# Editing a nanobody against an ArdC-like domain

Target, the ArdC-like ssDNA-binding domain-containing protein of Aliarcobacter butzleri (possibly a single domain of it): MANVVELYLEAVEETVKGISVKGVNKPINGESSREYKGLNSLILFNAIAQNKFDSNKFYSQASLNSEESAYEIKSGEKGIMLFSSKLVETGEVRTKKNSTETYRVQERKLSYYYVFNENQIQLRKGNVA

Starting nanobody (VHH, 118 residues): QVQLVEYGGGSVQAGGYLRLSCVASGSSSRPDIMGWYRQAPGKERELVASIYNDDSRRYADSVKGRFTISRDNAKNTVYLQMNSLKPEDTAVYYCAAFFFEDLDFPYWGQGTQVTVSS

Modelled complex:
Amino acid sequence: MANVVELYLEAVEETVKGISVKGVNKPINGESSREYKGLNSLILFNAIAQNKFDSNKFYSQASLNSEESAYEIKSGEKGIMLFSSKLVETGEVRTKKNSTETYRVQERKLSYYYVFNENQIQLRKGNVA
Amino acid sequence: QVQLVEYGGGSVQAGGYLRLSCVASGSSSRPDIMGWYRQAPGKERELVASIYNDDSRRYADSVKGRFTISRDNAKNTVYLQMNSLKPEDTAVYYCAAFFFEDLDFPYWGQGTQVTVSS
């Protein structure tokens, strides 16, 4: 299984091959209405075009798998991989150059997660919309 | 504003060598990944080599054993040593820098032409 950095670089290569955004609204998080940025936005533009989705709204797998969700993923649907990162401490402590002052070393960790288009989800049985 | 400038392209005979360099400027932090990509006319841009912040390195199968990526952190420079050059290595070579903090588009240089004659 490819590591997260390999998956990220593969996604970059797919976006540099060209993406059609003709007639497509900017992808948004369907819960927060926030627009996706950067590479994630391009990944979702490509997904809309390739799958011919008629919605620009996307929902995370984690949100959809929550017991509180009114919606579920339709059988056989594949998630779309997006990327996130966060700053984490390494545990190492260093001294600043020409100083007695110290700092905790941090590094940026890349991760991935899955989202689904509104067209890939449906109301859970027994739920009222 | 991050800027990447490539140097070292040119024309050589098959079997020859070139060394490319890419100087990064305008960033307060070091890129998480730096790499070299290439694009020949009528072909898709492809990864040639990349170097990670832990100094691990990756190469396209077509260049393994012939190309070496390296960097000098003090100069914010990444290098590509290209040995045993073949006509199929002819392409525009682009430097790329990736910052995981933004998860934005990679920063690209303007590219440098490498031409290998038979």

Residues are numbered sequentially along each chain, not by an antibody scheme. The site on the target combined a helical face (Val5, Glu6, Tyr8, Leu9, Val12), a loop and helix segment (Gly38, Leu39, Leu42) and strand residues (Phe83, Ser84, Ser85, Arg108, Leu110). The starting binder covered much of it with CDR3, while its Arg58 and Glu44 formed salt bridges with target Glu6 and Lys17, respectively.

All structures and outcomes here came from computation, and none was measured in an experiment. Each step was built on and compared with the reference, the best design up to that point.

## Step 1: S28I/R57T/F98I

S28I/R57T/F98I was predicted to destabilize the complex, and the starting design remained the reference. Binder Ser28 and Arg57 had made no consistent target contact, whereas Phe98 in CDR3 had packed against target Tyr8, Leu9 and Val12. The variant could not be placed reliably, so its contacts were unknown. Losing a flat ring against the helix was a plausible cause, though the other edits could have altered the binder's own shape.

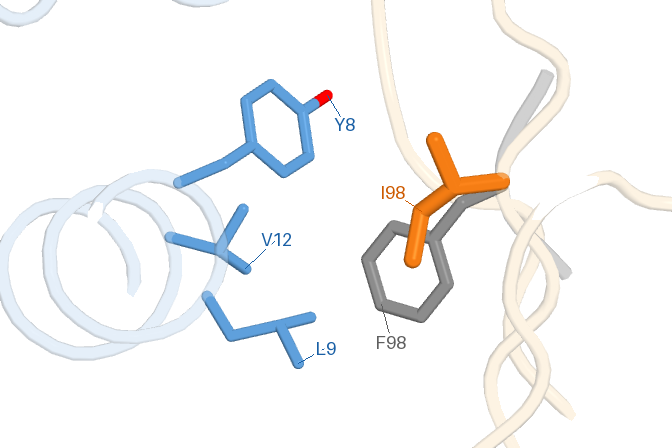
F98I beside target Tyr8, Leu9 and Val12, with the old side chain in gray, the new one in orange and target residues in blue. Dashes in these pictures mark polar contacts in a single prediction; the text goes by what most predictions agree on, which may be fewer bonds.

## Step 2: D32G/E101D

D32G/E101D was expected to hurt and was dropped. Binder Asp32 in CDR1 had only grazed target Arg108, while Glu101 in CDR3 had packed against it. No dependable binding pose emerged. Aspartate keeps glutamate's charge with a shorter reach, and glycine adds backbone flexibility, so either edit might have unsettled this edge of the site.

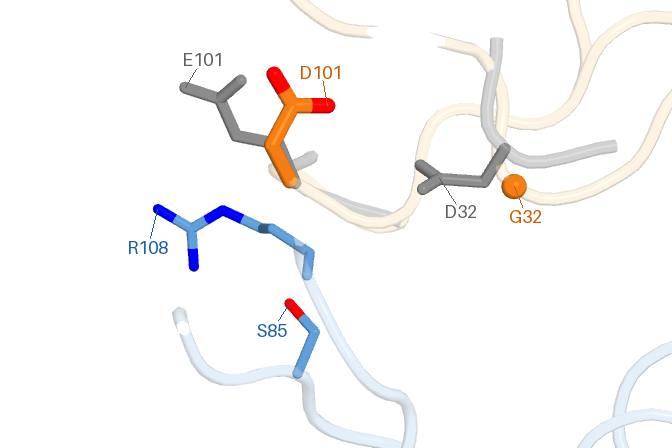
E101D and D32G near target Ser85 and Arg108.

## Step 3: D32Q/I33W/F105Y

The prediction for D32Q/I33W/F105Y was a destabilized complex, so the reference stood. Besides replacing binder Asp32, this step changed two hydrophobic contacts: Ile33 on target Leu9, and Phe105 on target Gly38 and Leu42. The variant's position was uncertain. Tryptophan's bulk or tyrosine's hydroxyl may have fitted these nonpolar surfaces poorly.

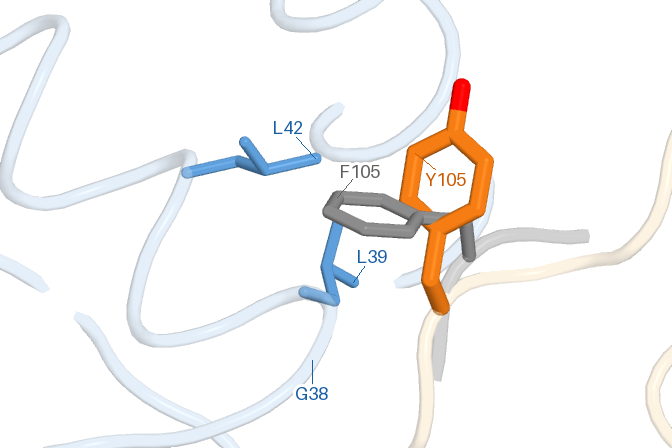
F105Y with target Gly38, Leu39 and Leu42.

## Step 4: Y52L/R58F

Y52L/R58F was predicted to leave stability about the same and was not carried forward. In CDR2, Leu52 packed on target Val5 as tyrosine had. Phe58 gave up arginine's salt bridge with target Glu6 but lay against that residue, and binder Leu103 gained contact with target Tyr8. The salt bridge therefore seemed dispensable in this combination, perhaps because new packing offset its loss.

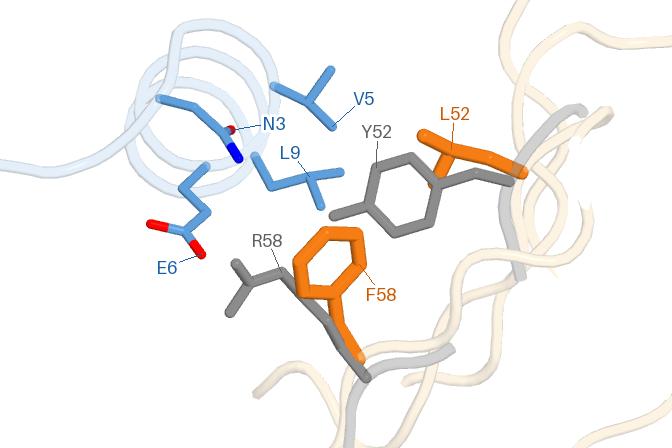
R58F and Y52L facing target Asn3, Val5, Glu6 and Leu9.

## Step 5: D32N/F100D/L103F

D32N/F100D/L103F was expected to hurt binding and was discarded. Binder Phe100 had packed against target Tyr8, Arg108 and Leu110, with a backbone hydrogen bond to Ser85. Binder Leu103 had rested on target Phe83 and Ser84 and formed a backbone-to-backbone hydrogen bond with Leu39. No trustworthy arrangement was found for the variant. Aspartate could in principle pair with Arg108, but it cannot replace a ring's nonpolar surface, which may have mattered more than the other edits.

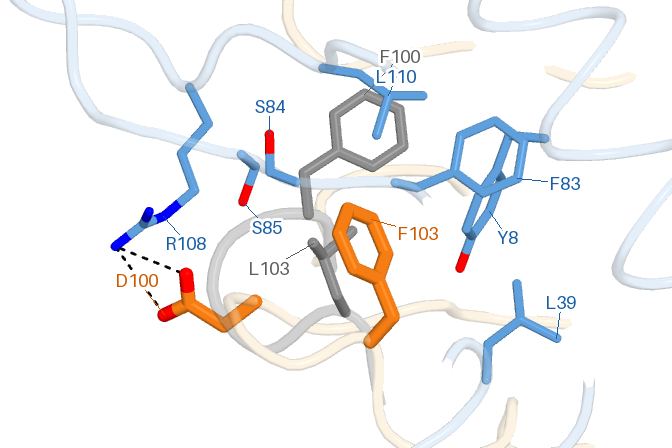
L103F and F100D among target Tyr8, Leu39, Phe83, Ser84, Ser85, Arg108 and Leu110.

## Step 6: R58K/E101V/F105I

With R58K/E101V/F105I, predicted stability was essentially unchanged, and the reference stayed. Binder Lys58 kept the salt bridge to target Glu6, Val101 still packed on target Arg108, and Ile105 covered target Gly38 and Leu42. Framework Trp108 also reached target Val16. This suggested that position 101 did not need a negative charge and position 105 did not need a ring.

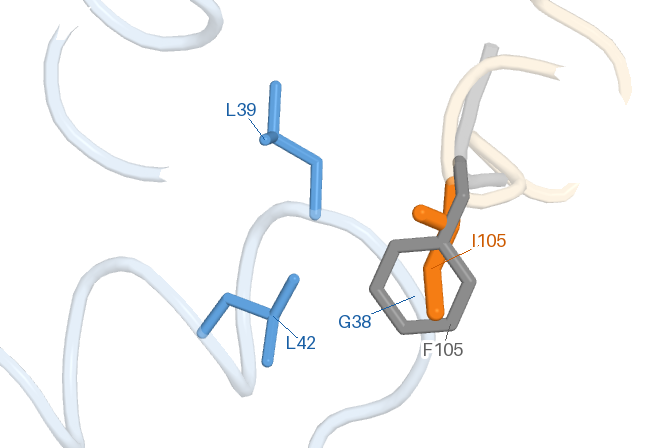
F105I next to target Gly38, Leu39 and Leu42.

## Step 7: S50D/F100A/E101T

S50D/F100A/E101T was predicted to destabilize the complex and was set aside. Binder Ser50 had lightly touched target Leu9, so aspartate introduced a charge near a hydrophobic side chain. Alanine removed the ring that binder Phe100 had laid on target Tyr8, Arg108 and Leu110, and threonine shortened the residue facing Arg108 at 101. With no reliable pose, these possible costs could not be separated.

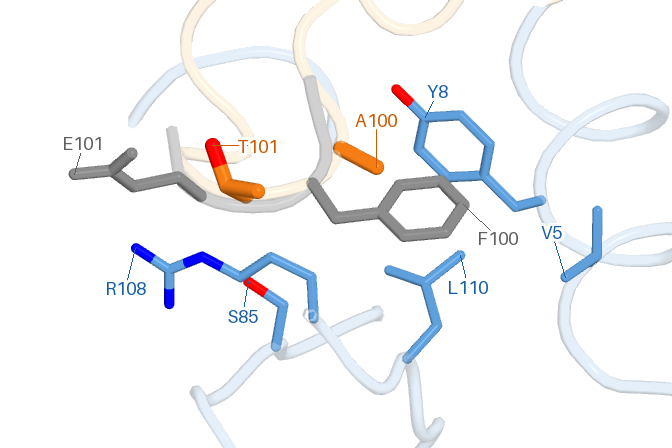
F100A and E101T with target Val5, Tyr8, Ser85, Arg108 and Leu110.

## Step 8: F100V/L103V/F105W

F100V/L103V/F105W was expected to hurt, leaving the reference in place. All three binder positions had packed on the target, and the variant had no well-defined placement. Valine is hydrophobic but short and branched near the backbone, so it may have underfilled the spaces at 100 and 103 or disturbed their backbone hydrogen bonds. Tryptophan meanwhile added bulk where Phe105 had met target Gly38 and Leu42.

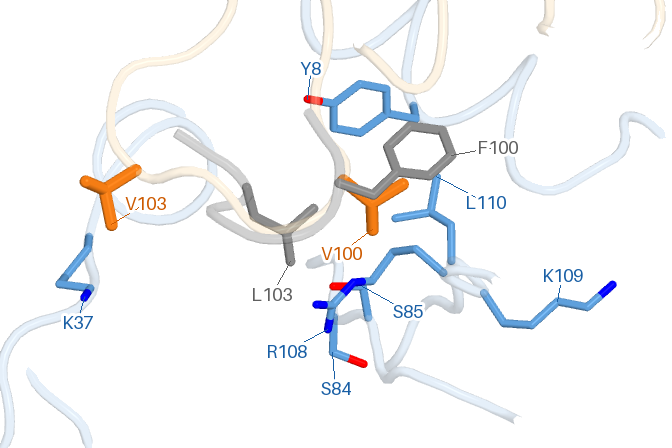
F100V and L103V, overlaid on the earlier design's pose, near target Tyr8, Ser84, Ser85, Arg108 and Leu110.

## Step 9: R58K/F98Y/F100W

Although chemically conservative, R58K/F98Y/F100W was predicted to destabilize the complex and was not kept. Its new contacts could not be established. Lys58 had been tolerated in step 6, which pointed toward the aromatic edits. Binder Phe98 and Phe100 had both packed on target Tyr8, and enlarging both rings may have crowded it.

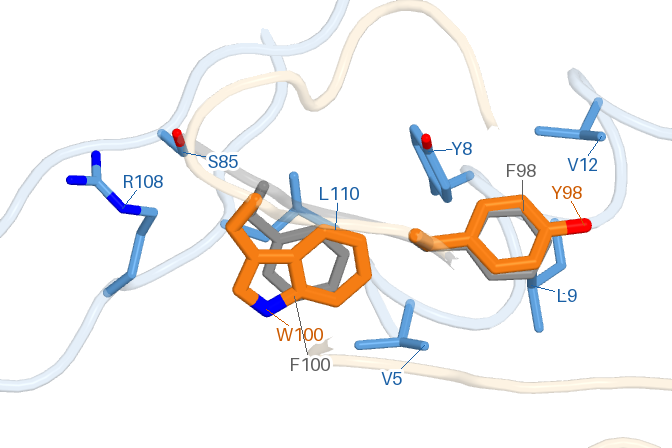
F100W and F98Y around target Tyr8, Leu9, Val12, Ser85, Arg108 and Leu110.

## Step 10: E101H/F105T

The pair E101H/F105T was expected to hurt and was dropped. The binder had contacted target Arg108 through Glu101, and Gly38 and Leu42 through Phe105, but the variant gave no convincing pose. Threonine is branched like the isoleucine tolerated in step 6, yet it carries a hydroxyl that may have suited the nonpolar patch poorly. Histidine's share in the result was unresolved.

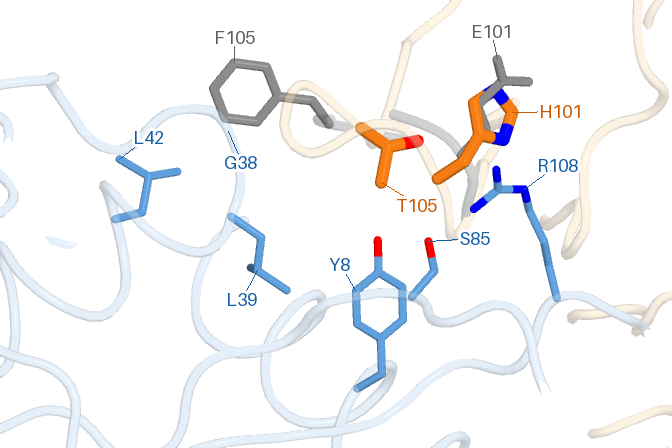
F105T and E101H with target Tyr8, Gly38, Leu39, Leu42, Ser85 and Arg108.

## Step 11: D32Y/F105W

A less stable complex was predicted for D32Y/F105W, so the reference was retained. Here too the binder's placement was unclear. Tryptophan may have been too large for Phe105's seat on target Gly38 and Leu42. However, every variant that replaced binder Asp32 had also fared worse, and its faint contact with target Arg108 did not explain why.

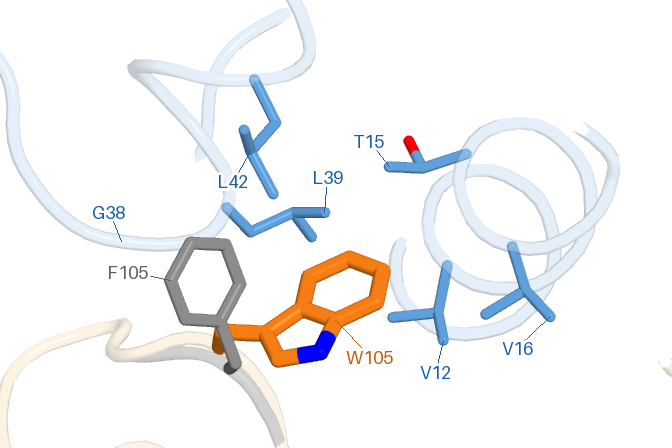
F105W near target Val12, Thr15, Val16, Gly38, Leu39 and Leu42.

## Step 12: E101W/L103S/D104N

E101W/L103S/D104N was predicted to destabilize the complex and was discarded without yielding a reliable pose. Serine removed the hydrophobic side chain that binder Leu103 had set against target Phe83 and Ser84, a plausible cost. Tryptophan also put a large ring where Glu101 had met target Arg108, and asparagine neutralized binder Asp104, which had only brushed target Tyr8, Gly38 and Leu39.

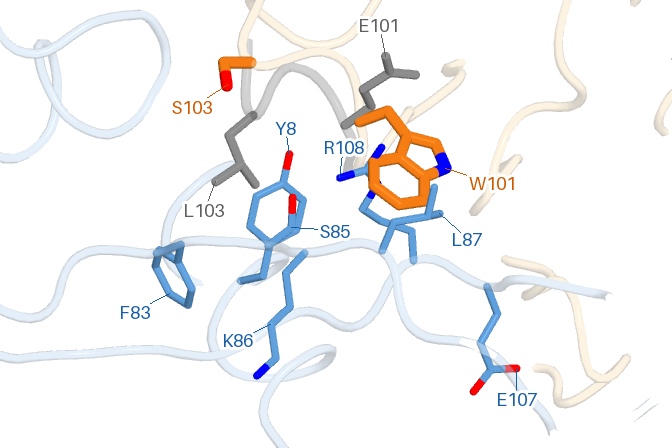
L103S and E101W, overlaid on the earlier design's pose, near target Tyr8, Phe83, Ser85 and Arg108.

## Step 13: F98H/E101R

F98H/E101R was predicted to stabilize the complex and became the reference. Binder His98 kept phenylalanine's packing on target Tyr8 and Val12, lost Leu9, and added a hydrogen bond to Tyr8. A compact ring with a polar nitrogen may suit this spot, since it can both pack and bond to a tyrosine hydroxyl. Arg101 packed on target Arg108 despite their like charges, which arginines can do through their long chains and flat ends.

Elsewhere, binder Ile33 gained contact with target Tyr8, framework Leu47 made a backbone hydrogen bond to target Glu13, and framework Trp108 met target Val16. Neither edit was tested alone, so the gain belonged to the pair.

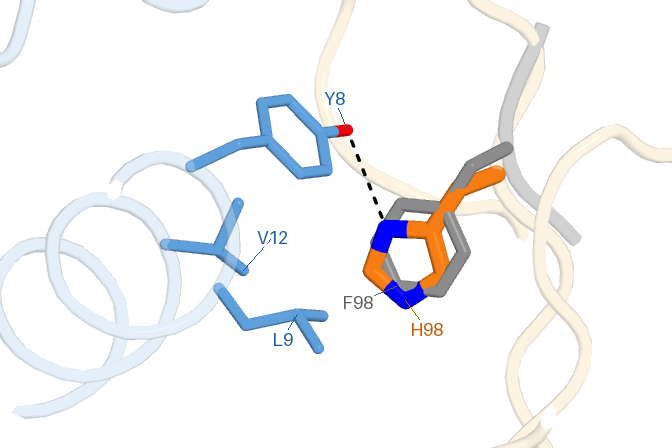
F98H against target Tyr8, Leu9 and Val12.

## Step 14: Y52T/D102G/F105V

Y52T/D102G/F105V was expected to help further, and it joined F98H/E101R in the new reference. In the previous reference, binder Phe105 had packed only on target Leu42, whereas Val105 reached both Gly38 and Leu42. A small nonpolar side chain may have let the loop sit closer. Thr52 kept just a slight touch with target Val5, where tyrosine had packed, and position 102 made no lasting contact before or after. Glycine might have eased the CDR3 turn, but the contacts did not show which edit mattered.

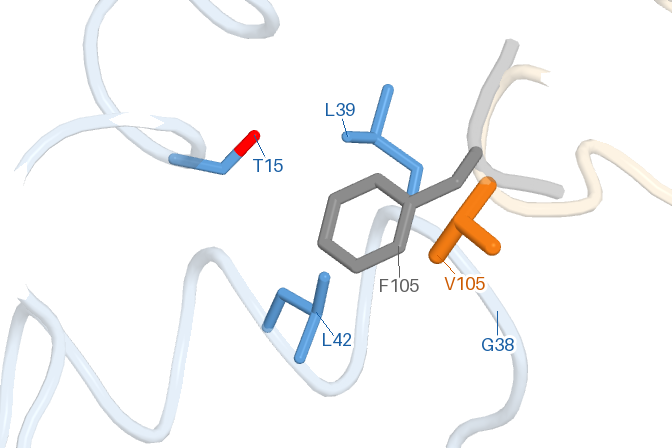
F105V beside target Thr15, Gly38, Leu39 and Leu42.

## Step 15: I33Y/T52W/R58Q

I33Y/T52W/R58Q was predicted to destabilize the complex severely, and the step 14 reference stood. Binder Ile33 had packed on target Tyr8 and Leu9, Thr52 had skimmed Val5, and Arg58 had packed on Val5 and Glu6 while forming its salt bridge. The variant could not be positioned with confidence. Two added rings may have crowded the helix. Glutamine also removed the charge at 58, though step 4 suggested that this loss alone need not be costly.

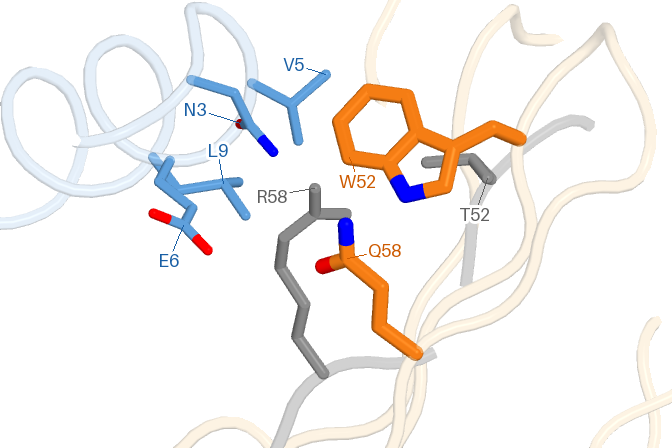
R58Q and T52W facing target Asn3, Val5, Glu6 and Leu9.

## Final design: Y52T/F98H/E101R/D102G/F105V

The best design was the step 14 reference: QVQLVEYGGGSVQAGGYLRLSCVASGSSSRPDIMGWYRQAPGKERELVASITNDDSRRYADSVKGRFTISRDNAKNTVYLQMNSLKPEDTAVYYCAAHFFRGLDVPYWGQGTQVTVSS

It was predicted to form a far more stable complex than the starting nanobody, with moderate confidence in the modelled interface.

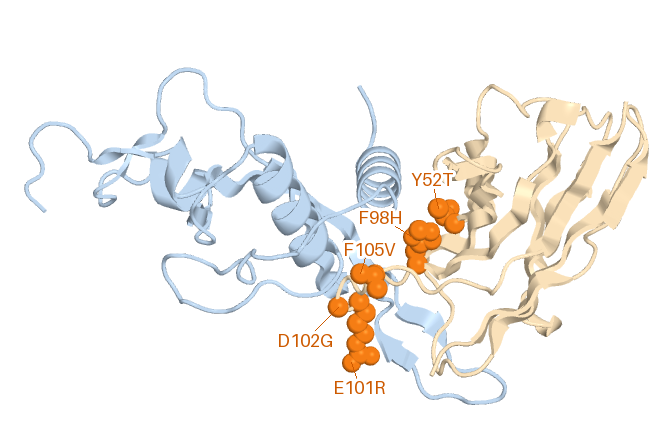
The final complex, with the target in pale blue, the binder in pale orange and side chains that differ from the start as orange spheres.

## What the predictions favored

The interface centered on target Tyr8 and the neighboring helix surface. There, the predictions favored isoleucine at binder position 33, a compact hydrogen-bonding ring (histidine) at 98 and phenylalanine at 100. Binder Leu103 packed on the strand and bonded through its backbone to target Leu39. Every variant replacing Ile33, Phe100 or Leu103 fared worse. Position 105 appeared to suit a branched nonpolar residue against target Gly38 and Leu42, with valine in the best design.

The edges looked more permissive. Binder position 101 did not need to complement the charge of target Arg108, and arginine was favored alongside His98. Position 58 accepted arginine, lysine or phenylalanine against target Glu6, while threonine at 52 and glycine at 102 were favored together with Val105. Binder Glu44, Leu47, Pro106 and Trp108 extended the contact along the helix and were never edited.

The predictions argued against bulky rings at binder positions 33 and 52, tyrosine or isoleucine at 98, larger or hydroxyl-bearing residues at 105, and replacing Asp32. Because edits always came in groups, these preferences were inferences rather than isolated effects.